# A minibinder against a Saccharibacteria pyridoxamine 5'-phosphate oxidase domain

The surface this binder covers is a stretch of β-strands rich in nonpolar side chains, bordered by loops and a helix bearing tyrosines and lysines. It belongs to a pyridoxamine 5'-phosphate oxidase N-terminal domain-containing protein from unclassified Candidatus Saccharibacteria. The 93-residue binder starts with its first helix along the strands, the following loop near the target's helix, and two more helices at the margins.

Target sequence: MMQIASVSGDQPWICTVFFVADDQQNLYWLSTPARRHSREIADNNKTAIAIAVKSDWPIIGIQSEGLSTVVKDPEIVKKVMGEYVKKYGQGADFYDNFVAGTNQHDLYKFTPKSFILFDEVNFSGNPRQILER

Starting binder: SSAKPTLSFLLNLYDGSNFFAYYDFDDGGELSEEVLEKFGDYAFKKVKQALKNGVNVKLARAVAENRFGSYLDDEDFDLDGFFEDVLESVKSD

Backbone model:
């Protein structure tokens, strides 16, 4: 799972979502439009993410800032939902229910501007690595 | 650089808590054989691809031990055997 930060004016909010990545390191999750983070994203798409991969020494973590949007392209939805089912061991019924709209979920996409990889295993002397897109 | 393959691996890493959020546990509160098999197959493929792309095996093992450790108290998953099999599969390619 990852933490995703959204804003309402100058008030930040944070929630936890399950996600999948594509080959360009865009991050996708499922949510309903009525949830607070979804309403905040609809008004202001500026978001950030964090993943605490390993919290004890040697520490490994990920952070990013970027933009979050609803995915409307059916070909992208199909591809990403296929990866979602594989990653989380979902059956074909979950995908079919999403496409039919019976579960009321939308697919969201986080487009990163860049990543910070904090990696004390590979880079113990300089663990904060900045990765541009 | 090794940072890009590492980021890709970490973003695609299985997490037992992520995997189980959408499955009901078996009636005894244990993970089913089907769920464990799907978890193992996906994890194997992703770790193998990461090692072929130059991800440090020590990092991959440390992350797997951290992310899977609480779920490995069920003796159905052998982390040492998993990595032996993945490394042999990489060599066979």
């Amino acid at each position: 799972m990852m933490q995703i930060a959204s804003v309402s004016g100058d008030q930040p909010w944070i929630c936890t979502v399950f996600f999948v990545a594509d080959d360009q390191q865009n991050l996708y999750w499922l949510s309903t439009p009525a949830r607070r983070h979804s309403r905040e994203i609809a008004d202001n798409n500026k978001t950030a993410i964090a993943i605490a991969v390993k919290s004890d020494w040697p520490i490994i973590g990920i952070q990013s800032e970027g933009l979050s949007t609803v995915v409307k392209d059916p070909e992208i939805v199909k591809k990403v939902m296929g990866e979602y089912v594989k990653k989380y061991g979902q059956g074909a019924d979950f995908y079919d229910n999403f496409v039919a709209g019976t579960n009321q979920h939308d697919l969201y996409k986080f487009t990163p501007k860049s990543f910070i990889l904090f990696d004390e295993v590979n880079f113990s002397g300089n663990p904060r690595q900045i990765l541009e897109r | 650089s090794s940072a890009k393959p590492t980021l890709s691996f970490l973003l695609n890493l299985y997490d037992g808590s992520n995997f189980f959020a959408y499955y009901d546990f078996d009636d005894g509160g244990e993970l089913s054989e089907e769920v464990l098999e799907k978890f193992g197959d996906y994890a194997f493929k992703k770790v193998k691809q990461a090692l072929k792309n130059g991800v440090n095996v020590k990092l991959a093992r440390a992350v797997a031990e951290n992310r899977f450790g609480s779920y490995l108290d069920d003796e159905d998953f052998d982390l040492d055997g998993f990595f032996e099999d993945v490394l042999e599969s990489v060599k066979s390619d």

All structures and effects here are model predictions, untested by experiment. Mutations are always in the binder, and target residues are marked as such.

## 1. Tyr42→Arg + Leu59→Phe

Tyr42, in helix 2, rests against target Lys87, and Leu59, in helix 3, against target Ile60 and Val121. The predicted verdict on binding is unfavorable. The mutant cannot be placed reliably on the target. Arginine may be repelled by the lysine, or phenylalanine may fit the aliphatic patch poorly.

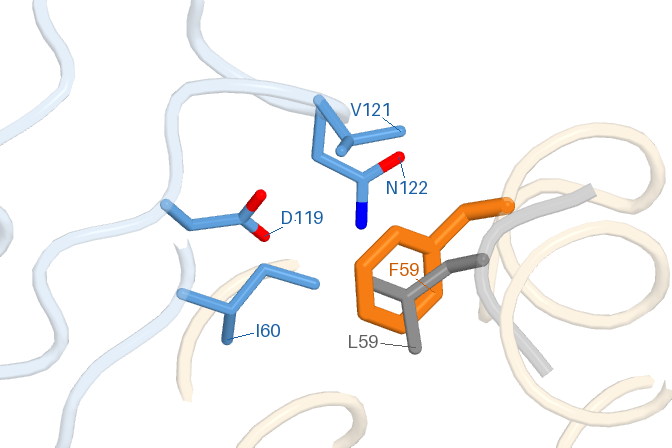
Leu59→Phe near target Ile60, Asp119, Val121 and Asn122, with the old side chain gray, the new one orange and target residues blue. Here and below, any dashes link polar atoms that lie close in one sampled model; the text goes by what most predictions agree on, which may be fewer bonds.

## 2. Tyr22→Glu + Leu59→Ala + Asn66→Ala

Tyr22, in the loop, touches target Phe18, Tyr88 and Gln90. Leu59 covers target Ile60 and Val121, and Asn66 meets target Lys54. This binder is predicted to fall far short of the best design so far, and its position is uncertain. Losing both an aromatic ring and a leucine probably removes too much nonpolar contact.

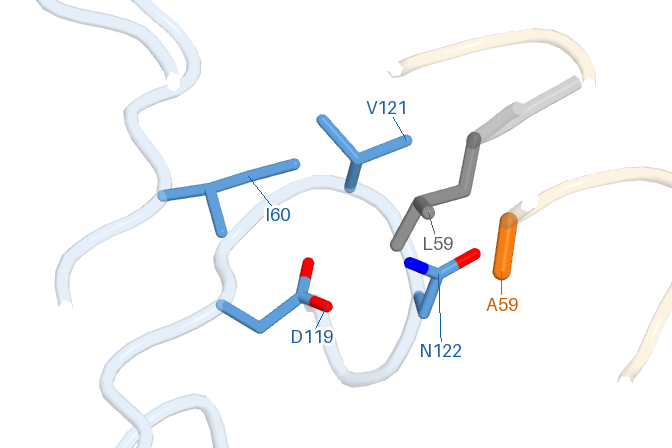
Leu59→Ala beside target Ile60, Asp119, Val121 and Asn122.

## 3. Thr6→Trp + Leu11→Asp

In helix 1, Thr6 touches target Leu117, while Leu11 sits among target Phe19, Gln25, Leu27, Ile62 and Phe115. Against the target, the pair is predicted to be strongly unfavorable. No dependable arrangement emerges. Burying a carboxylate in that greasy pocket should be costly, and tryptophan may add crowding.

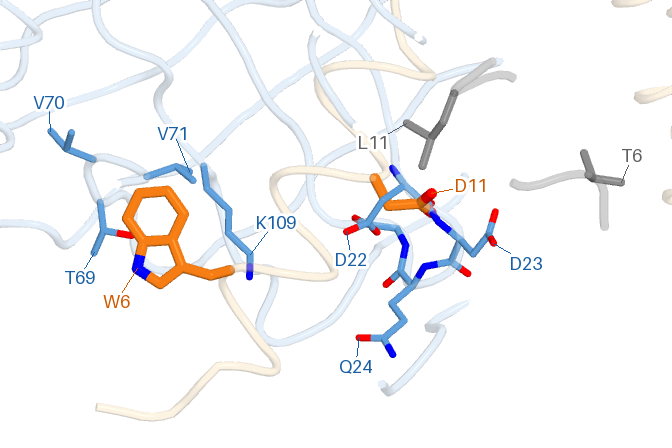
Leu11→Asp and Thr6→Trp laid onto the earlier pose, with target residues including Asp22, Asp23, Gln24 and Gln25.

## 4. Leu10→Ala + Asn18→Ser

Leu10, in helix 1, lies on target Val53 and Ile62, and Asn18, in the loop, on target Phe18. Compared with the best design so far, computed binding is far poorer. The docking is unresolved, but alanine would plausibly leave a gap over the strands.

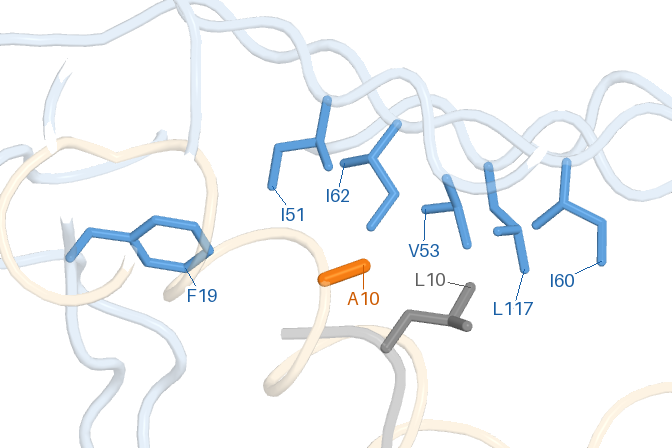
Leu10→Ala laid onto the earlier pose, near target Val53, Ile60 and Ile62.

## 5. Leu13→Arg + Lys46→Arg

Leu13, in helix 1, only grazes target Lys87, and Lys46, in helix 2, has no lasting partner on the target. The predicted verdict is strongly unfavorable, with no settled binding mode. Such slight contacts do not explain the loss, although a new positive charge near the target's lysine could contribute.

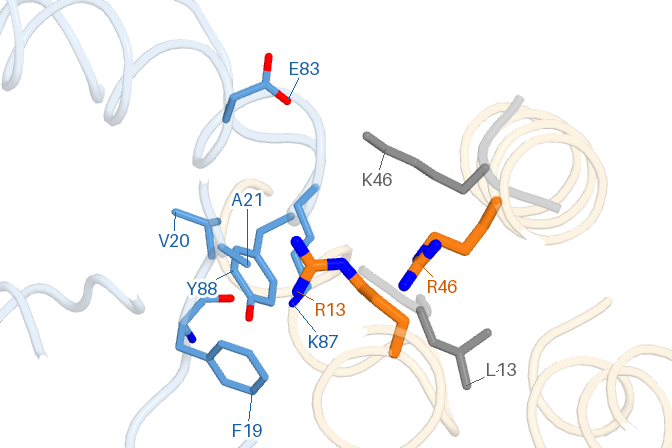
Leu13→Arg and Lys46→Arg laid onto the earlier pose, near target Glu83, Lys87 and Tyr88.

## 6. Leu7→Ile + Asn12→Val

Leu7 nestles against target Ile62, Phe115 and Leu131, while Asn12 brushes target Ala21. The mutant is expected to bind much less well than the best design so far, and cannot be confidently docked. Both new residues branch at the β-carbon, which may strain helix 1 or spoil its fit.

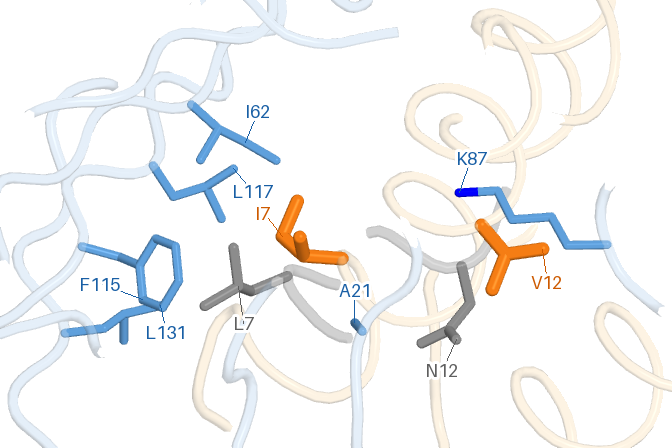
Leu7→Ile and Asn12→Val laid onto the earlier pose, near target Ala21, Ile62, Phe115 and Leu131.

## 7. Tyr14→Asp + Tyr23→Thr

These loop tyrosines touch target Lys87 and Gly89, respectively. For binding to the target, the prediction is strongly unfavorable. The binder's placement is doubtful. Aspartate could in principle pair with the lysine, but any such gain apparently fails to offset the loss of the rings.

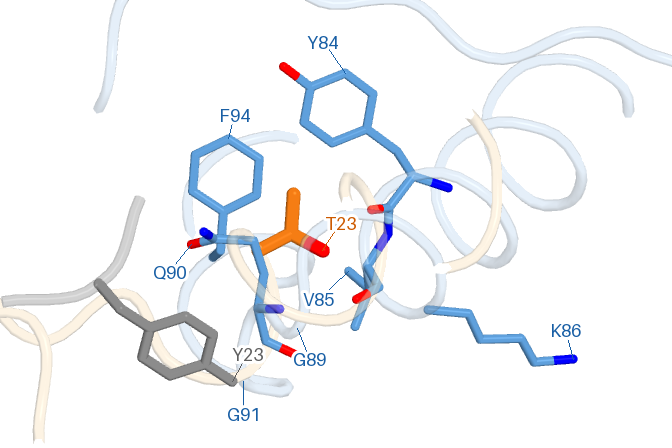
Tyr23→Thr laid onto the earlier pose, near target Gly89, Gln90 and Gly91.

## 8. Ala3→Thr + Leu13→Gln + Leu59→Ile

Ala3, early in helix 1, contacts target Phe123 and Leu131. Leu13 skims target Lys87, and Leu59 covers target Ile60 and Val121. Computed against the best design so far, the outcome is strongly negative, with no trustworthy complex. Added polarity at positions 3 and 13 may hurt, as may the altered shape at 59.

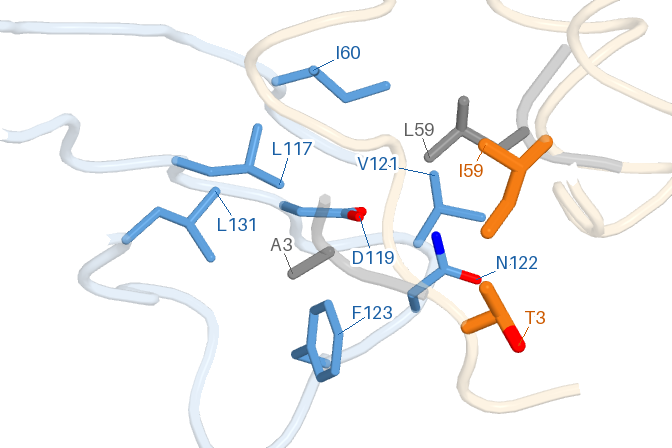
Leu59→Ile and Ala3→Thr laid onto the earlier pose, near target Ile60, Val121, Phe123 and Leu131.

## 9. Leu7→Ile + Asn18→Ile

Leu7 again gives up its place on target Ile62, Phe115 and Leu131, this time along with Asn18, which touches target Phe18. The modelled verdict is strongly unfavorable, and the orientation is undetermined. A second loss with Ile7 suggests that leucine's shape matters, although this mutation is never tested alone.

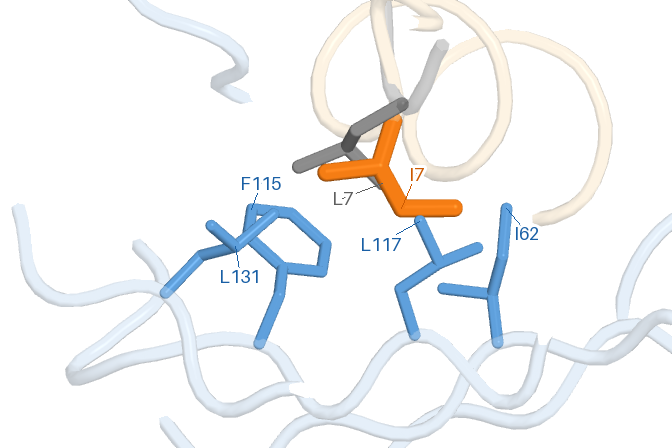
Leu7→Ile laid onto the earlier pose, near target Ile62, Phe115, Leu117 and Leu131.

## 10. Leu10→Glu + Asn18→Trp

Leu10 covers target Val53 and Ile62, and Asn18 adjoins target Phe18. This binder is predicted to trail the best design so far by a wide margin, without finding a definite seat. As with alanine, the likely problem at position 10 is lost hydrophobic cover, although Asn18 changes in both mutants.

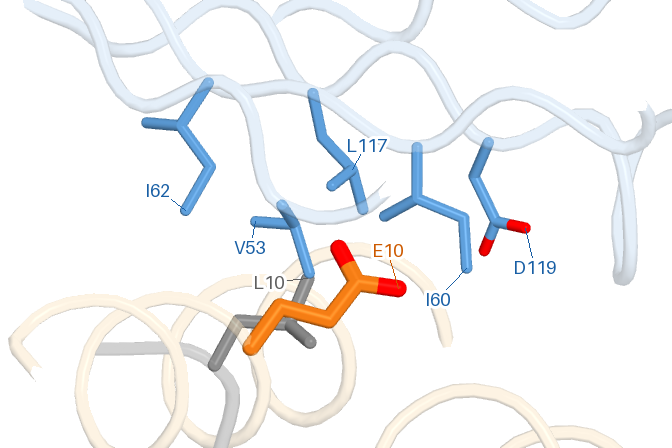
Leu10→Glu laid onto the earlier pose, near target Val53, Ile60, Ile62 and Asp119.

## 11. Ser2→Val + Ala3→Val + Asp15→Ser

Ser2 lightly touches target Phe123, Ala3 contacts target Phe123 and Leu131, and Asp15, in the loop, grazes target Met1. Against the target, the combination is predicted to be favorable, and it becomes the best design so far.

The binder shifts. Val2 meets target Asn122 and Phe123, and Val3 reaches target Leu117, Phe123 and Gln129. Ser15 touches target Val20 and hydrogen-bonds to the backbone of target Ala21, while Tyr14 and Gly16 gain bonds to the target's backbone. Leu11 loses target Phe19. A more nonpolar helix tip and an uncharged loop residue may both help, but their shares cannot be separated.

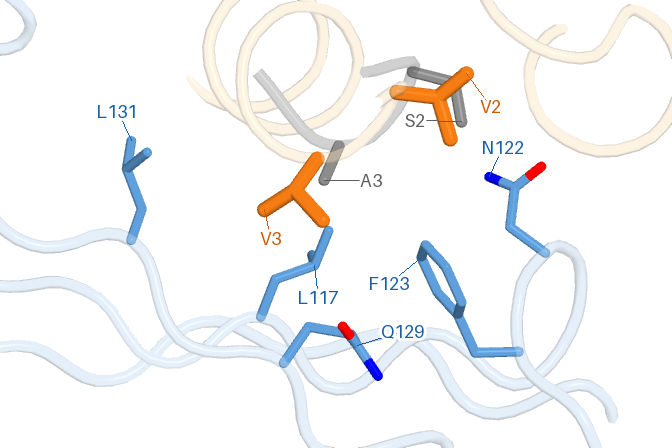
Ala3→Val and Ser2→Val beside target Leu117, Asn122, Phe123, Gln129 and Leu131.

## 12. Leu11→Ile + Phe19→Gln + Val35→Leu

Leu11 now contacts target Gln25, Leu27, Ile62 and Phe115. The binder's Phe19, in the loop, lies against target Phe19, Val20, Trp29 and Leu30, and Val35, in helix 2, skims target Tyr88 and Gln90. Computed binding is poorer than for the best design so far.

Ile11 loses target Leu27 and Ile62, Gln19 merely brushes target Phe18, and Leu35 makes no persistent contact. The binder's Phe20 also loses partners. Thinner packing in both helix and loop is the likely cause.

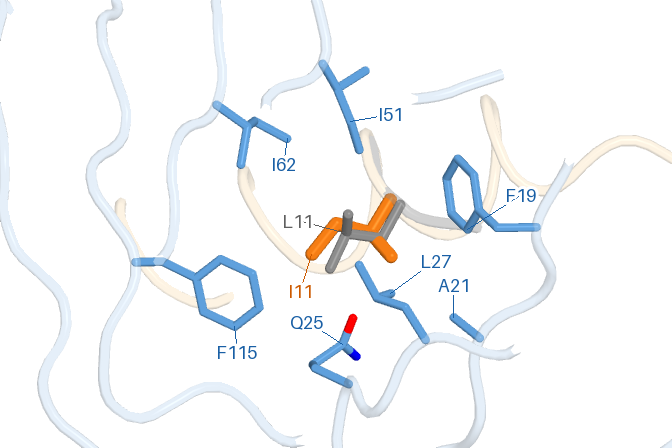
Leu11→Ile among target Gln25, Leu27, Ile62 and Phe115.

## 13. Asn18→Asp + Phe19→Gln + Asp26→Lys

Asn18 touches target Phe18, the binder's Phe19 occupies the patch around target Trp29 and Leu30, and Asp26, further along the loop, stays clear of the target. The predicted verdict is unfavorable.

Asp18 keeps its contact and adds a hydrogen bond to the backbone of target Met1, while Lys26 finds no partner. Gln19 trades the hydrophobic patch for target Phe18 alone. The new bond probably cannot repay the lost aromatic packing.

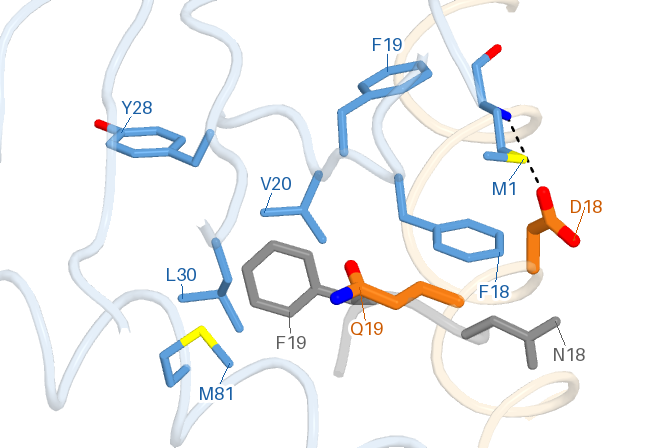
Phe19→Gln and Asn18→Asp near target Met1, Phe18, Phe19, Val20 and Leu30.

## 14. Leu11→Phe + Phe20→Gln + Tyr71→Glu

Leu11 fills its pocket on the strands, and Phe20, in the loop, is enclosed by target residues including Leu30, Met81, Tyr84, Val85 and Phe94. Tyr71, in helix 3, is off the interface. The mutant is predicted to underperform the best design so far badly.

Phe11 keeps leucine's partners and adds target Phe19, Ala21 and Ile51, but Gln20 only grazes target Tyr88, and Glu71 remains unengaged. Ser15 and Gly16 lose their bonds to the target's backbone. Emptying the site held by Phe20 seems the likeliest cause, though Phe11 may also displace the loop.

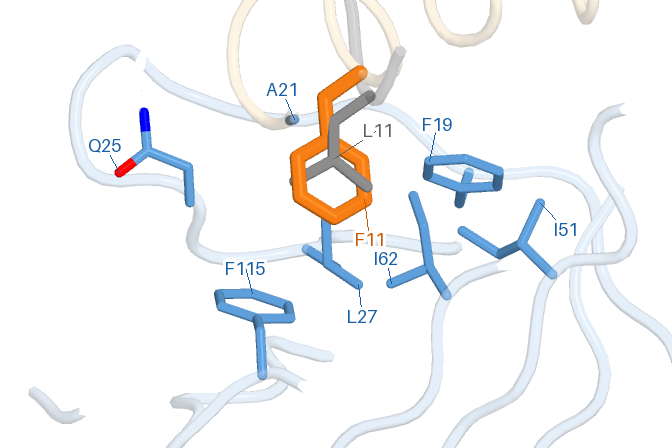
Leu11→Phe among target Phe19, Ala21, Gln25, Leu27, Ile51, Ile62 and Phe115.

## 15. Tyr23→Lys + Ala62→Leu

Tyr23 now hydrogen-bonds to target Arg35 and lies against it and target His37. Ala62, in helix 3, touches target Lys54. For this pair against the target, the prediction is favorable, and it is carried forward as the best design so far.

The binder moves again. Lys23 forms a salt bridge with target Asp93, and Leu62 stays on target Lys54. Tyr14 gains target Ile51 and switches its backbone partner from target Val53 to Ala52, while Leu11's backbone bonds to target Lys87. The charge pair, leucine's larger surface and the reseating could each contribute.

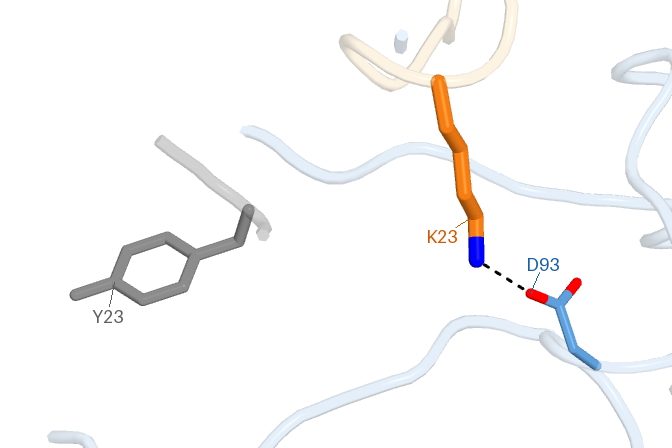
Tyr23→Lys with target Asp93, the old binder laid onto the new pose.

## 16. Phe39→Ile + Arg67→Tyr

Phe39, in helix 2, leans on target Tyr88, and Arg67, in helix 3, hydrogen-bonds to the backbone of target Lys87. Relative to the best design so far, the computed outcome is negative.

Tyr67 preserves the bond, but Ile39 loses hold of the target, and the binder's Phe19 slips from target Gln90 and Phe94. The ring at position 39 may help brace this side of the interface.

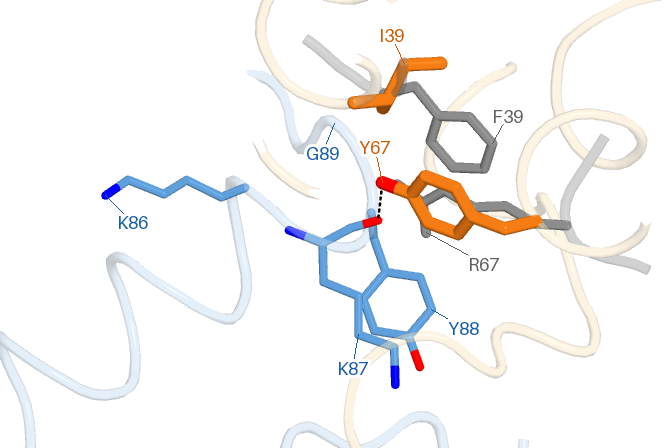
Arg67→Tyr and Phe39→Ile near target Lys86, Lys87, Tyr88 and Gly89.

## 17. Val3→Leu + Tyr14→Val + Lys46→Gln

Val3 contacts target Phe123 and Gln129, and Lys46 brushes target Glu83. Tyr14 lies on target Phe19, Ile51 and Val53, bonding to the backbone of target Ala52 and, through its own backbone, to target Lys87. The modelled verdict is unfavorable.

The binder shifts, with Leu3 keeping valine's partners and Gln46 touching nothing steadily. Val14 retains the nonpolar contacts but neither hydrogen bond, and Leu11 loses its bond to target Lys87 too. Tyrosine's reach and hydroxyl, which aspartate also lacks, probably help set the binder's position.

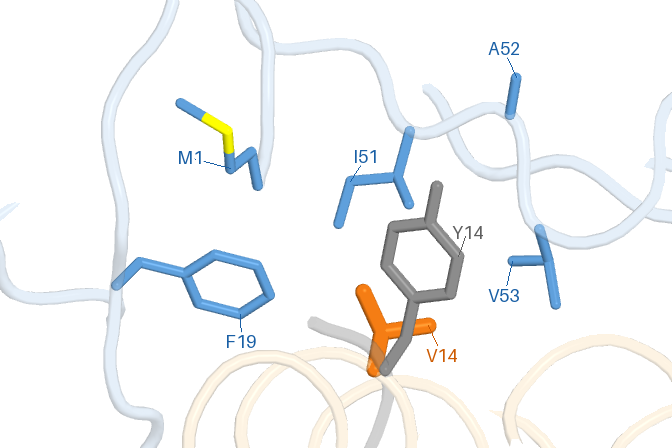
Tyr14→Val near target Met1, Phe19, Ile51, Ala52 and Val53.

## 18. Phe19→Gln + Asp26→Lys + Leu51→Ile

The binder's Phe19 now sits among target Phe18, Tyr84, Tyr88, Gln90 and Phe94, with a bond from its backbone to target Gln90. Asp26 and, in helix 2, Leu51 have no regular target contact. This binder is predicted to be far weaker than the best design so far.

None of the new residues engages the target, and Leu11 and Tyr14 lose their bonds to target Lys87. Every mutant carrying Gln19 loses ground, suggesting that the ring anchors the loop, although other mutations always accompany it.

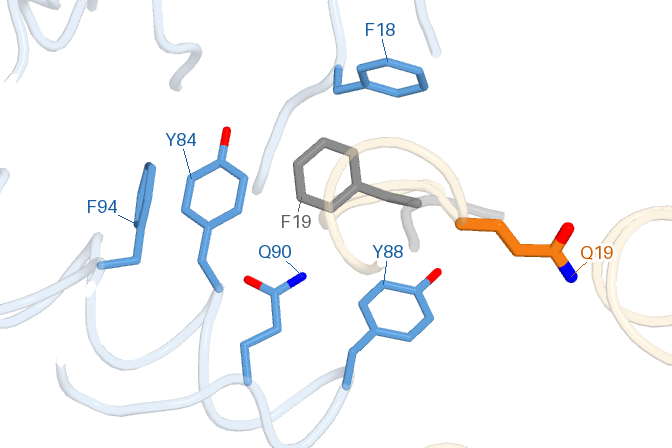
Phe19→Gln near target Phe18, Tyr84, Tyr88, Gln90 and Phe94.

## What the target wants

The best design overall is mutant 15, carrying Ser2→Val + Ala3→Val + Asp15→Ser + Tyr23→Lys + Ala62→Leu. It is predicted to bind far better than the start, with a confidently modelled interface.

Final binder: SVVKPTLSFLLNLYSGSNFFAYKDFDDGGELSEEVLEKFGDYAFKKVKQALKNGVNVKLARLVAENRFGSYLDDEDFDLDGFFEDVLESVKSD

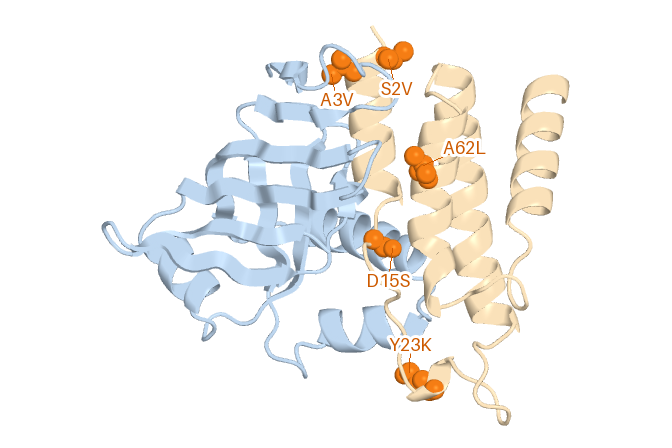
The final complex, with the target pale blue, the binder pale orange and side chains that differ from the start as orange spheres.

Because mutations come in groups, preferences at single positions remain inferences. The predictions favor leucines at binder positions 7, 10 and 11 over the strand surface around target Ile62 and Phe115, valines at 2 and 3 against target Phe123, and Leu59 on target Ile60 and Val121.

In the loop, they favor Tyr14 for combining packing with hydrogen bonding, a small neutral Ser15, and phenylalanines at 19 and 20, which take turns beside target Tyr84 and Phe94 as the binder moves. At the margins, they favor Lys23 opposite target Asp93, Phe39 on target Tyr88 and Leu62 on target Lys54.

The predictions argue against acidic residues on the hydrophobic face of helix 1, against shortening its leucines or swapping them for isoleucine, and against replacing the loop's phenylalanines with polar side chains.